# Reading nanobody swaps against a CLIP-associated protein-like target

The target is CLIP-associated protein-like from Arachis, possibly a single domain of it.

Target sequence: MFVSSSLQYFNQILTVVLEVLDDSDSSIRELALSMLVEMLKTQKDAMESSVEIVIEKLLNVTKDRVPMVSNEAEHCLNIVLSQHDPFRCLSVIVPLLVTEDEKTLVTCINCLTKVMIKFCFK

Starting nanobody binder, numbered sequentially rather than by an antibody scheme: QVQLVESGGGLVRTGGSLRLSCAASGSDLSRAWFKWYRQAPGLQREWIATIYSIGRTNYASSVEGRFTGSRENEETVYLYLNNLEPEDTAVYYCEVLIMRTNEHYWGQGTQVTVSS

Structure prediction before any mutation:
Amino acid sequence: MFVSSSLQYFNQILTVVLEVLDDSDSSIRELALSMLVEMLKTQKDAMESSVEIVIEKLLNVTKDRVPMVSNEAEHCLNIVLSQHDPFRCLSVIVPLLVTEDEKTLVTCINCLTKVMIKFCFK
Amino acid sequence: QVQLVESGGGLVRTGGSLRLSCAASGSDLSRAWFKWYRQAPGLQREWIATIYSIGRTNYASSVEGRFTGSRENEETVYLYLNNLEPEDTAVYYCEVLIMRTNEHYWGQGTQVTVSS
Repeated sequence: MFVSSSLQYFNQILTVVLEVLDDSDSSIRELALSMLVEMLKTQKDAMESSVEIVIEKLLNVTKDRVPMVSNEAEHCLNIVLSQHDPFRCLSVIVPLLVTEDEKTLVTCINCLTKVMIKFCFK
Repeated sequence: QVQLVESGGGLVRTGGSLRLSCAASGSDLSRAWFKWYRQAPGLQREWIATIYSIGRTNYASSVEGRFTGSRENEETVYLYLNNLEPEDTAVYYCEVLIMRTNEHYWGQGTQVTVSS
């Protein structure tokens, strides 16, 4: 009723993509990340309602043991941070820094640095 | 290590309501995602809802509008089942995903039976 049919389908597809990111096969996890990148490129307005969930999951995926998966997750995270309000993105990321391991902290700091450089030098 | 206990299942008439609960104990659950599944006899397990760490819930189309997920606190989630139909008869399972460690834990399930 308050959600359009296209947004409802987007949320259902996103839910499946987020589930596939937990697959035991790294090739399938890479495919899920590729699909997420396409969704960000083509449907960024629909992604707006799920930015917090997507950032949280992508930070989780940057811990993947397979470098191709973790690197693509970081790439996807950079896209999200470049497309959405940087202060909203920071409000999600900053609380996570308190509870995260060293690898996640490095990834978050790198992402925050990129966001702040764009903001400060534009 | 995380332990999960589902509860709240039972026998209810068509049109009735139930509240299922999933209580987790153990590690830090502040960033946990809770998922609800169900499995009717002879059918595949069906995802029905995901309750995210931020409290938002997404639903399968088969239950949207009738079921409501909520998060009581970091360790406990509920699934409110409303306007139940005989087709909703199943064992309902809770899964918790610990986002920090990528660990998955399952409960034993709780039976929901909807009589005509």

All structures and binding outcomes here are computed predictions, not measurements.

## 1. Mutant S53->N

Is the effect of the binder swap S53->N on affinity enhancing, neutral or detrimental?

Prediction: Strongly detrimental compared with the starting design, which remains the running best. Binder S53, in CDR2, hydrogen-bonds to target E56. With asparagine, no reliable binding pose emerges. Asparagine can also donate hydrogen bonds, so the site may depend on serine's small size and short reach.

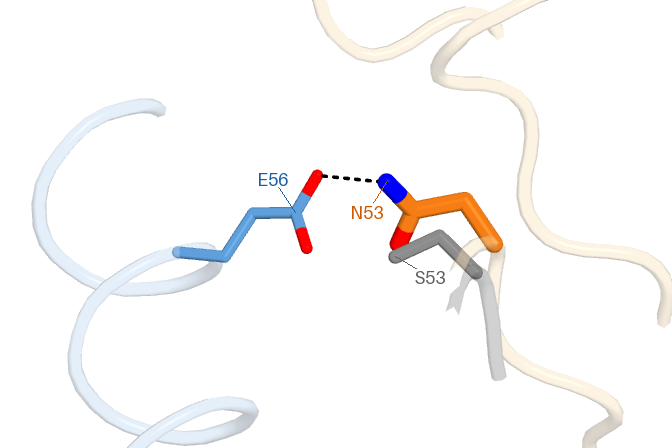
S53->N beside target E56, with the old side chain gray, the new one orange and the target's residues blue. Throughout, dashed lines are the polar contacts of just the one model drawn; the description keeps to bonds found in a majority of the models.

## 2. Mutant Y52->H/R100->S

Does Y52->H/R100->S help or hurt binding?

Prediction: It hurts badly. In the running best, Y52 of CDR2 rests against target I53, and the backbone of R100 in CDR3 hydrogen-bonds to target K63. The mutant cannot be placed with confidence. Polar histidine may suit the target's isoleucine poorly, but either swap could be responsible.

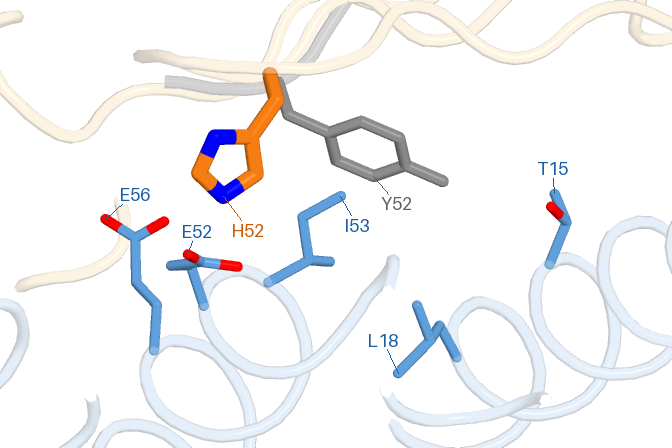
Y52->H, laid onto the earlier pose, near target E52, I53 and E56.

## 3. Mutant D28->K/L97->E

Would D28->K/L97->E be a gain or a loss for binding?

Prediction: A gain, and both swaps enter the running best. Binder L97, in CDR3, only grazes target D22 and K57. Glutamate forms a salt bridge with that lysine, despite lying near the like-charged aspartate, and binder N102 gains a hydrogen bond to target N60. Position 28 in CDR1 makes no lasting contact before or after. The salt bridge is thus the likelier cause, though neither swap is tested alone.

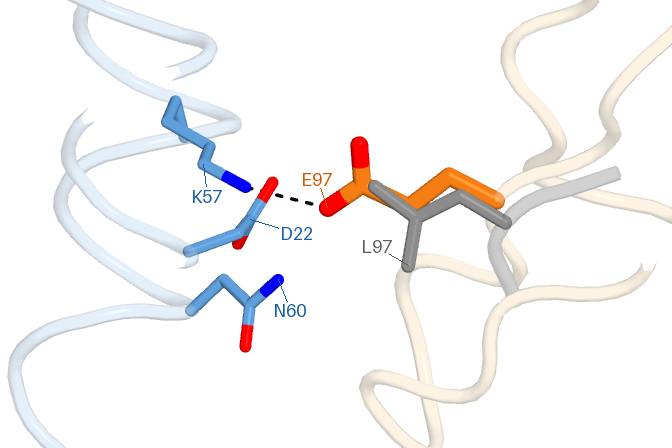
L97->E among target D22, K57 and N60.

## 4. Mutant E97->G/N102->T

Would the E97->G/N102->T mutant outcompete the running best for the target?

Prediction: No, plausibly it would lose by a wide margin. These CDR3 residues supply the salt bridge to target K57 and a hydrogen bond to target N60, and the mutant has no dependable pose. Glycine cannot pair with lysine and may loosen the loop, while threonine may fall short of asparagine's reach.

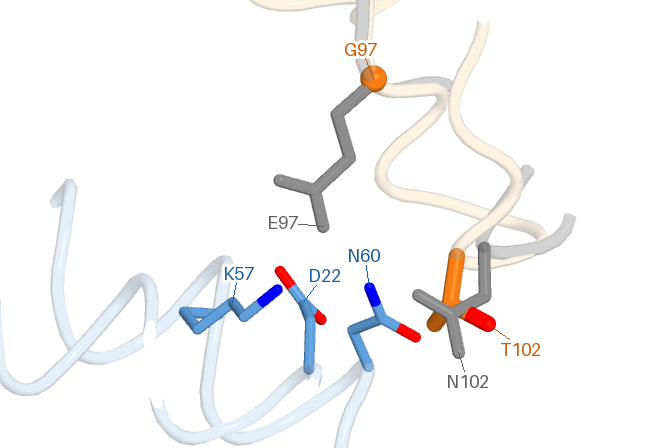
E97->G/N102->T, laid onto the earlier pose, with target D22, K57 and N60.

## 5. Mutant R31->K/Y52->N

Is R31->K/Y52->N enhancing, neutral or detrimental for affinity?

Prediction: Severely detrimental. Binder R31, in CDR1, forms salt bridges with target E56 and E100 and leans on target L96, while binder Y52 covers target I53. The mutant's placement is uncertain. Lysine keeps the charge but lacks arginine's broad hydrogen-bonding head, and asparagine offers little nonpolar surface. Either could matter.

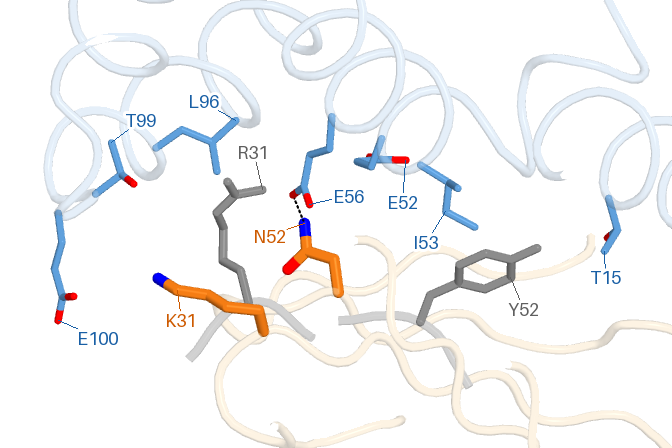
R31->K/Y52->N with target I53, E56, L96 and E100.

## 6. Mutant R31->S/Y52->G

Does R31->S/Y52->G help or hurt?

Prediction: It hurts greatly. No convincing complex emerges. Serine cannot reproduce the salt bridges to target E56 and E100, and glycine has no side chain to lay against target I53. Removing charge and packing together probably leaves too little support here.

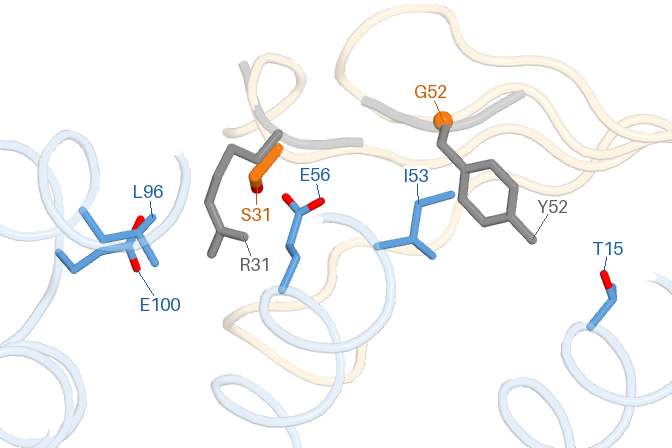
R31->S/Y52->G, laid onto the earlier pose, with target I53, E56, L96 and E100.

## 7. Mutant W33->Y/I54->M

Would W33->Y/I54->M be a gain or a loss for binding?

Prediction: A large loss. Binder W33, in CDR1, lies across target I53, E56 and K57 and hydrogen-bonds to that glutamate. Binder I54 touches target E52 and I53. The mutant finds no trustworthy pose. Tyrosine may not match tryptophan's combined breadth and bonding geometry, although the flexible methionine could share the blame.

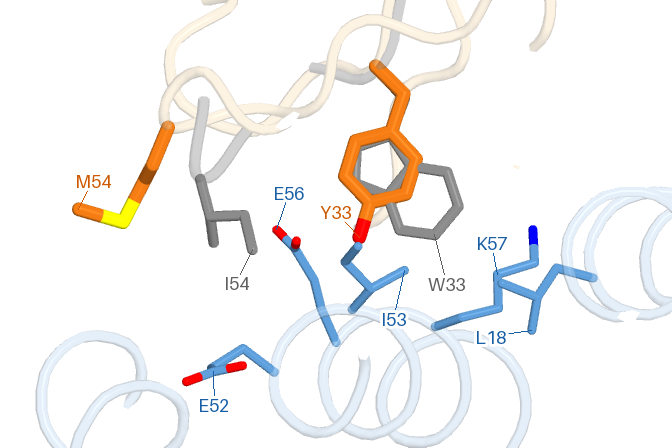
W33->Y/I54->M, laid onto the earlier pose, with target E52, I53, E56 and K57.

## 8. Mutant M99->Y

Would the M99->Y mutant outcompete the running best?

Prediction: No, it would probably fall far behind. Binder M99, in CDR3, nestles against target E56 and K57, and this swap alone leaves the pose unresolved. Methionine can bend along the carbon stems of charged side chains, where a rigid ring may not fit.

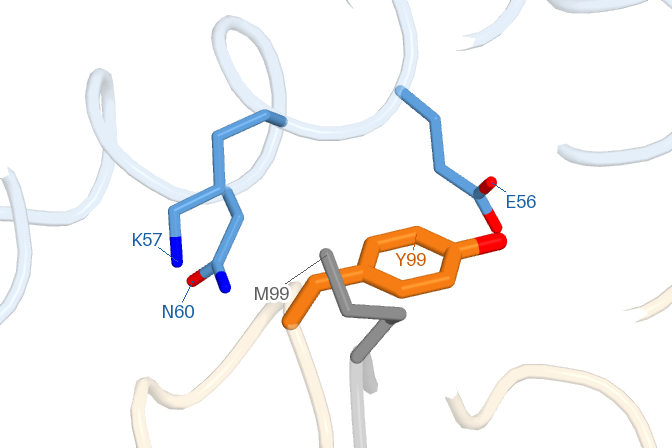
M99->Y, laid onto the earlier pose, with target E56, K57 and N60.

## 9. Mutant Y52->L

How would you classify Y52->L: enhancing, neutral or detrimental?

Prediction: Detrimental. Leucine keeps tyrosine's contact with target I53 and adds target E52, but the pose shifts. Binder W47 gains target N11 and Q12, while binder I54 leaves target I53 and binder R56 loses hydrogen bonds to target S49 and S50. The losses appear to outweigh the gains.

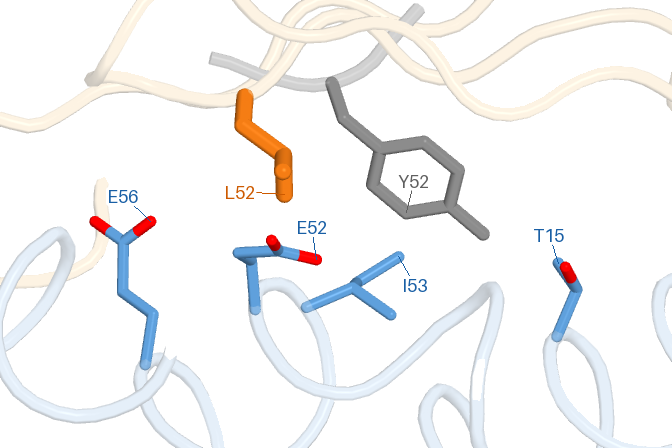
Y52->L near target T15, E52, I53 and E56.

## 10. Mutant Y52->I

Does Y52->I help or hurt?

Prediction: It helps, and joins the running best. Like leucine, isoleucine contacts target E52 and I53, and framework W47 gains target N11 and Q12. Some CDR2 contacts are again lost, but binder R56 keeps its hydrogen bond to the backbone of target S49. The two side chains are isomers, so shape probably decides: branching nearer the backbone may fit without displacing the binder.

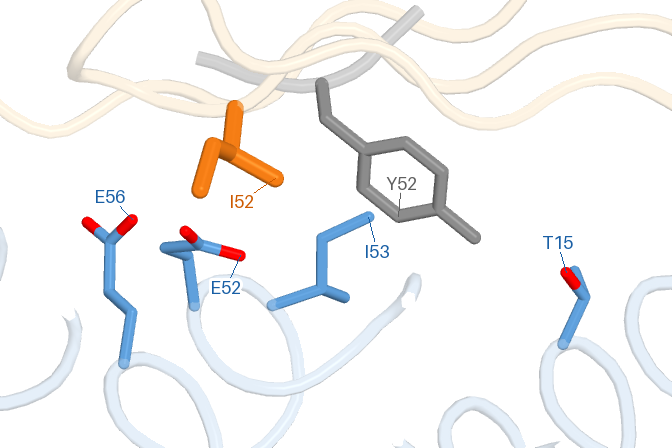
Y52->I near target T15, E52, I53 and E56.

## 11. Mutant I54->L

Would I54->L be a gain or a loss for binding?

Prediction: A loss, so the running best is unchanged. This CDR2 side chain trades contact with target E52 for contact with target V92. Leucine against valine is a reasonable hydrophobic pairing, and the contacts alone do not explain the decline.

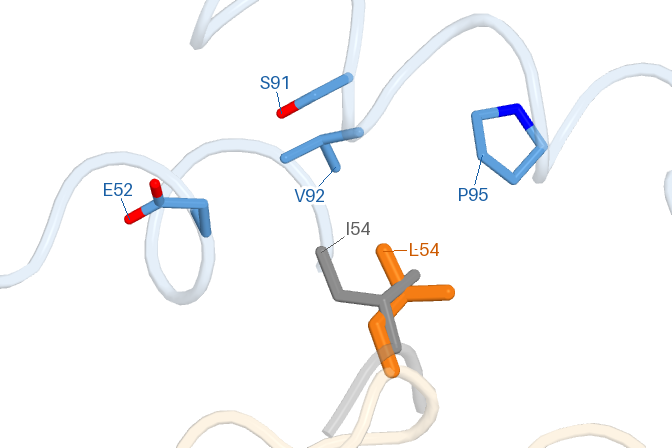
I54->L with target E52, S91, V92 and P95.

## 12. Mutant I52->R/N58->T

Would the I52->R/N58->T mutant outcompete the running best?

Prediction: No, plausibly it would lose heavily. Binder I52 sits against target E52 and I53, while binder N58 hydrogen-bonds to target S50 and touches target I53. The mutant has no reliable pose. Arginine may be too long despite the acidic residues nearby, or threonine may miss the hydrogen bond.

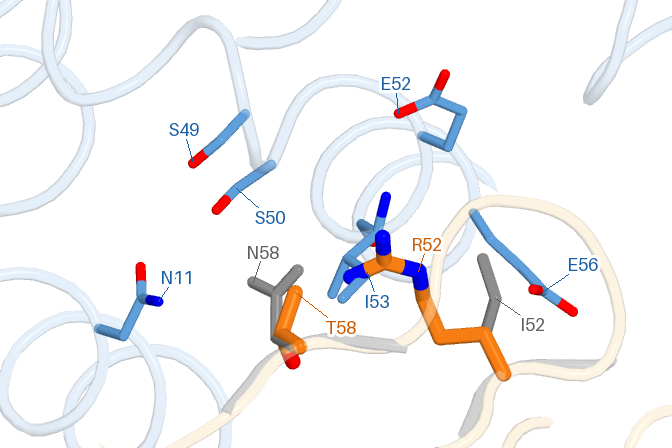
I52->R/N58->T, laid onto the earlier pose, with target S50, E52, I53 and E56.

## 13. Mutant R100->Y

Is R100->Y enhancing, neutral or detrimental for affinity?

Prediction: Neutral, and the swap is not kept. Binder R100 now hydrogen-bonds to the backbone of target T99, whereas tyrosine only brushes target N60, K63, T99 and D101. That bond seems to contribute little.

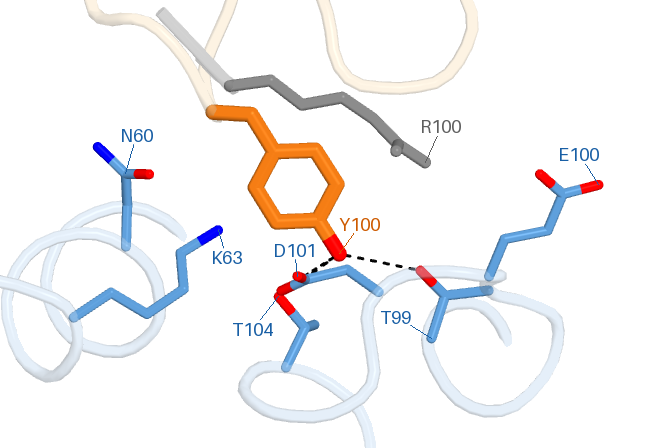
R100->Y near target N60, K63, T99 and D101.

## 14. Mutant T50->F

Does T50->F help or hurt?

Prediction: It hurts. Binder T50, in CDR2, scarcely reaches target T15, while phenylalanine presses against target T15 and L18. Added hydrophobic contact does not explain a loss, though the large ring may crowd its neighbours.

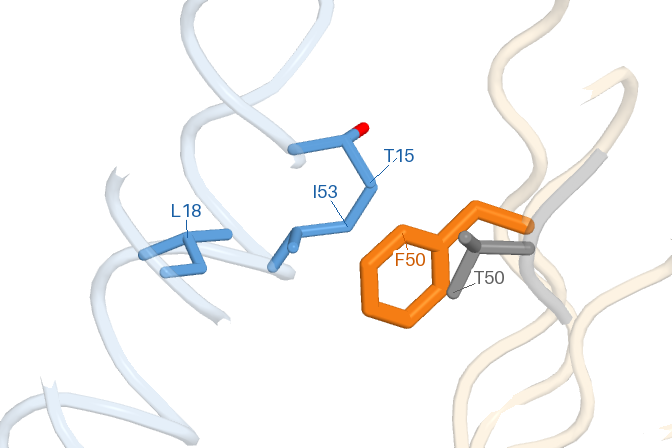
T50->F with target T15, L18 and I53.

## 15. Mutant R56->G/R100->L

Would R56->G/R100->L be a gain or a loss for binding?

Prediction: Neither one, so the running best stands. Binder R56, in CDR2, bonds to the backbone of target S49 and pairs with target E52, but lies near positively charged target R88. Glycine gives all this up. Binder L100 only skims target K63 and D101, and binder R31 loses its salt bridge to target E100. Relief from repulsion may offset the lost attractions.

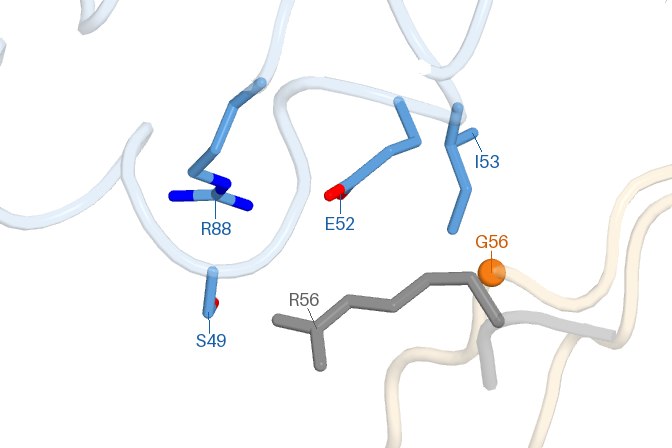
R56->G with target S49, E52, I53 and R88.

## 16. Mutant Y59->F

Would the Y59->F mutant outcompete the running best?

Prediction: Plausibly not; they look evenly matched, and tyrosine stays. Either residue at this CDR2 position hydrogen-bonds to target N11 through its own backbone, which probably makes the side-chain hydroxyl dispensable.

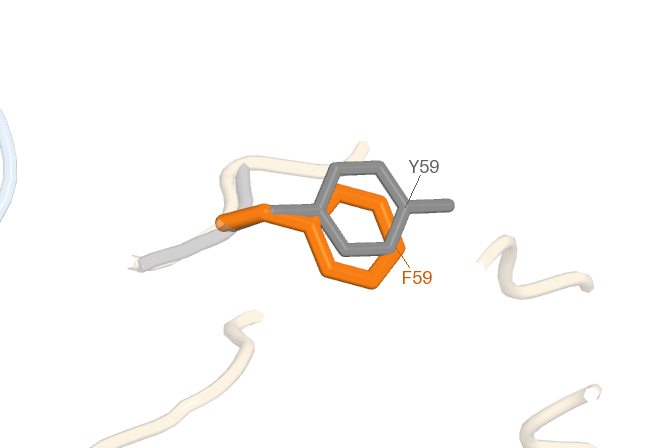
Y59->F, with no target residue close enough to draw.

## 17. Mutant I54->L/R56->M

Is I54->L/R56->M enhancing, neutral or detrimental for affinity?

Prediction: Enhancing, and both swaps are carried forward. Binder position 54 moves from target E52 to the nonpolar target V92 and P95. Binder M56 still lies against target E52, shedding arginine's polar bonds along with its repulsion from target R88. Since I54->L alone is unfavourable on the same background, its value depends on position 56. Methionine may let leucine settle further onto the hydrophobic patch.

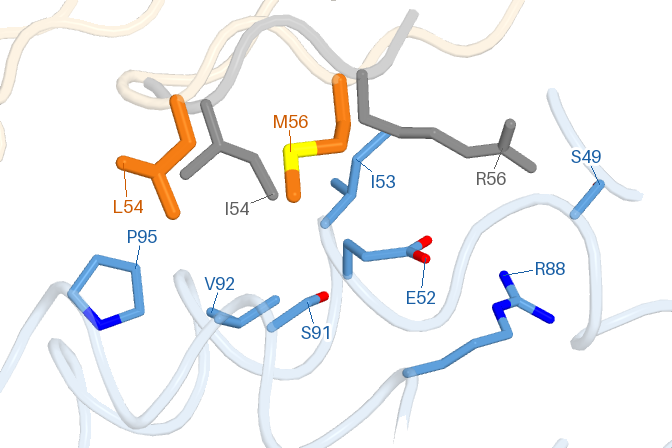
I54->L/R56->M with target E52, R88, V92 and P95.

## 18. Mutant H104->Y

Does H104->Y help or hurt?

Prediction: Neither, and histidine is retained. Both side chains hydrogen-bond from CDR3 to target D22. Tyrosine adds packing there, but binder E95 now sits near like-charged target E19, perhaps cancelling any benefit.

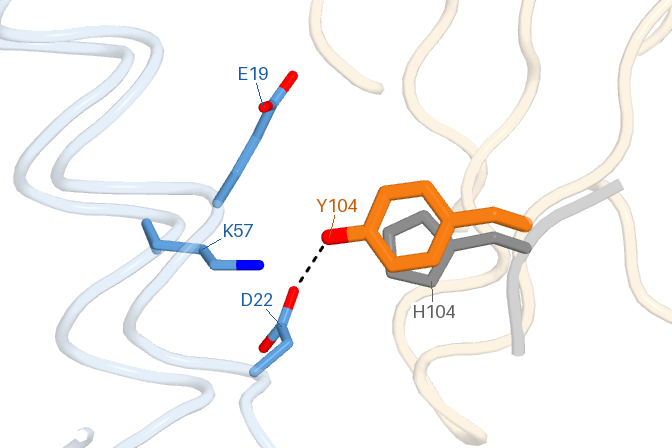
H104->Y with target E19, D22 and K57.

## 19. Mutant T57->V/N58->L

Would T57->V/N58->L be a gain or a loss for binding?

Prediction: A loss, and neither swap is kept. In CDR2, position 57 goes from faint contact with target S49 and I53 to no steady contact. Binder L58 keeps target I53 and adds target N11, but lacks asparagine's hydrogen bond to target S50. That missing bond is a plausible cause, though the swaps are not separated.

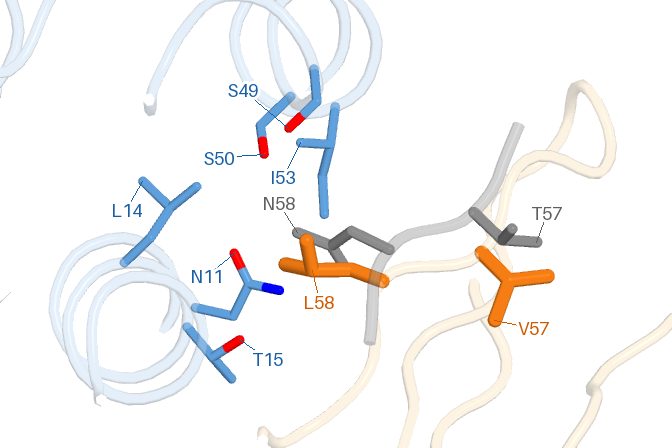
T57->V/N58->L with target N11, S49, S50 and I53.

## What the predictions favour

The overall best is mutant 17, which carries D28->K/Y52->I/I54->L/R56->M/L97->E. Its interface is modelled with confidence, and it is predicted to bind far better than the start.

Final sequence: QVQLVESGGGLVRTGGSLRLSCAASGSKLSRAWFKWYRQAPGLQREWIATIISLGMTNYASSVEGRFTGSRENEETVYLYLNNLEPEDTAVYYCEVEIMRTNEHYWGQGTQVTVSS

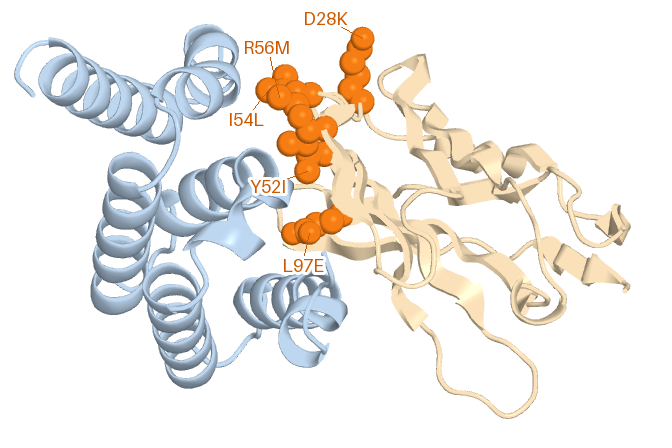
The final complex, with the target pale blue, the binder pale orange and side chains that differ from the start as orange spheres.

Around target E56 and K57, the predictions favour a closely fitted set of binder residues: R31 and E97 for salt bridges, broad W33 and small S53 for hydrogen bonds, and flexible M99 for packing. Every mutant that replaces one of these fares much worse, although only S53 and M99 are tested singly.

In CDR2, they favour aliphatic I52 against target E52 and I53, and L54 on target V92 and P95 when accompanied by uncharged M56. Polar partners appear useful elsewhere: binder N58 for target S50, binder N102 for target N60, and a hydrogen-bonding ring at binder position 104 for target D22. Binder K35 and Y37 engage target E19, and binder W47 covers target N11, Q12 and T15, but these three are never varied.

Binder positions 59 and 100 look more forgiving. The predictions argue against aromatic bulk at binder positions 50 and 99, asparagine at 53, leucine at 52, and leucine at 54 while R56 remains. They favour a side chain that fits its neighbours over one that merely adds contact.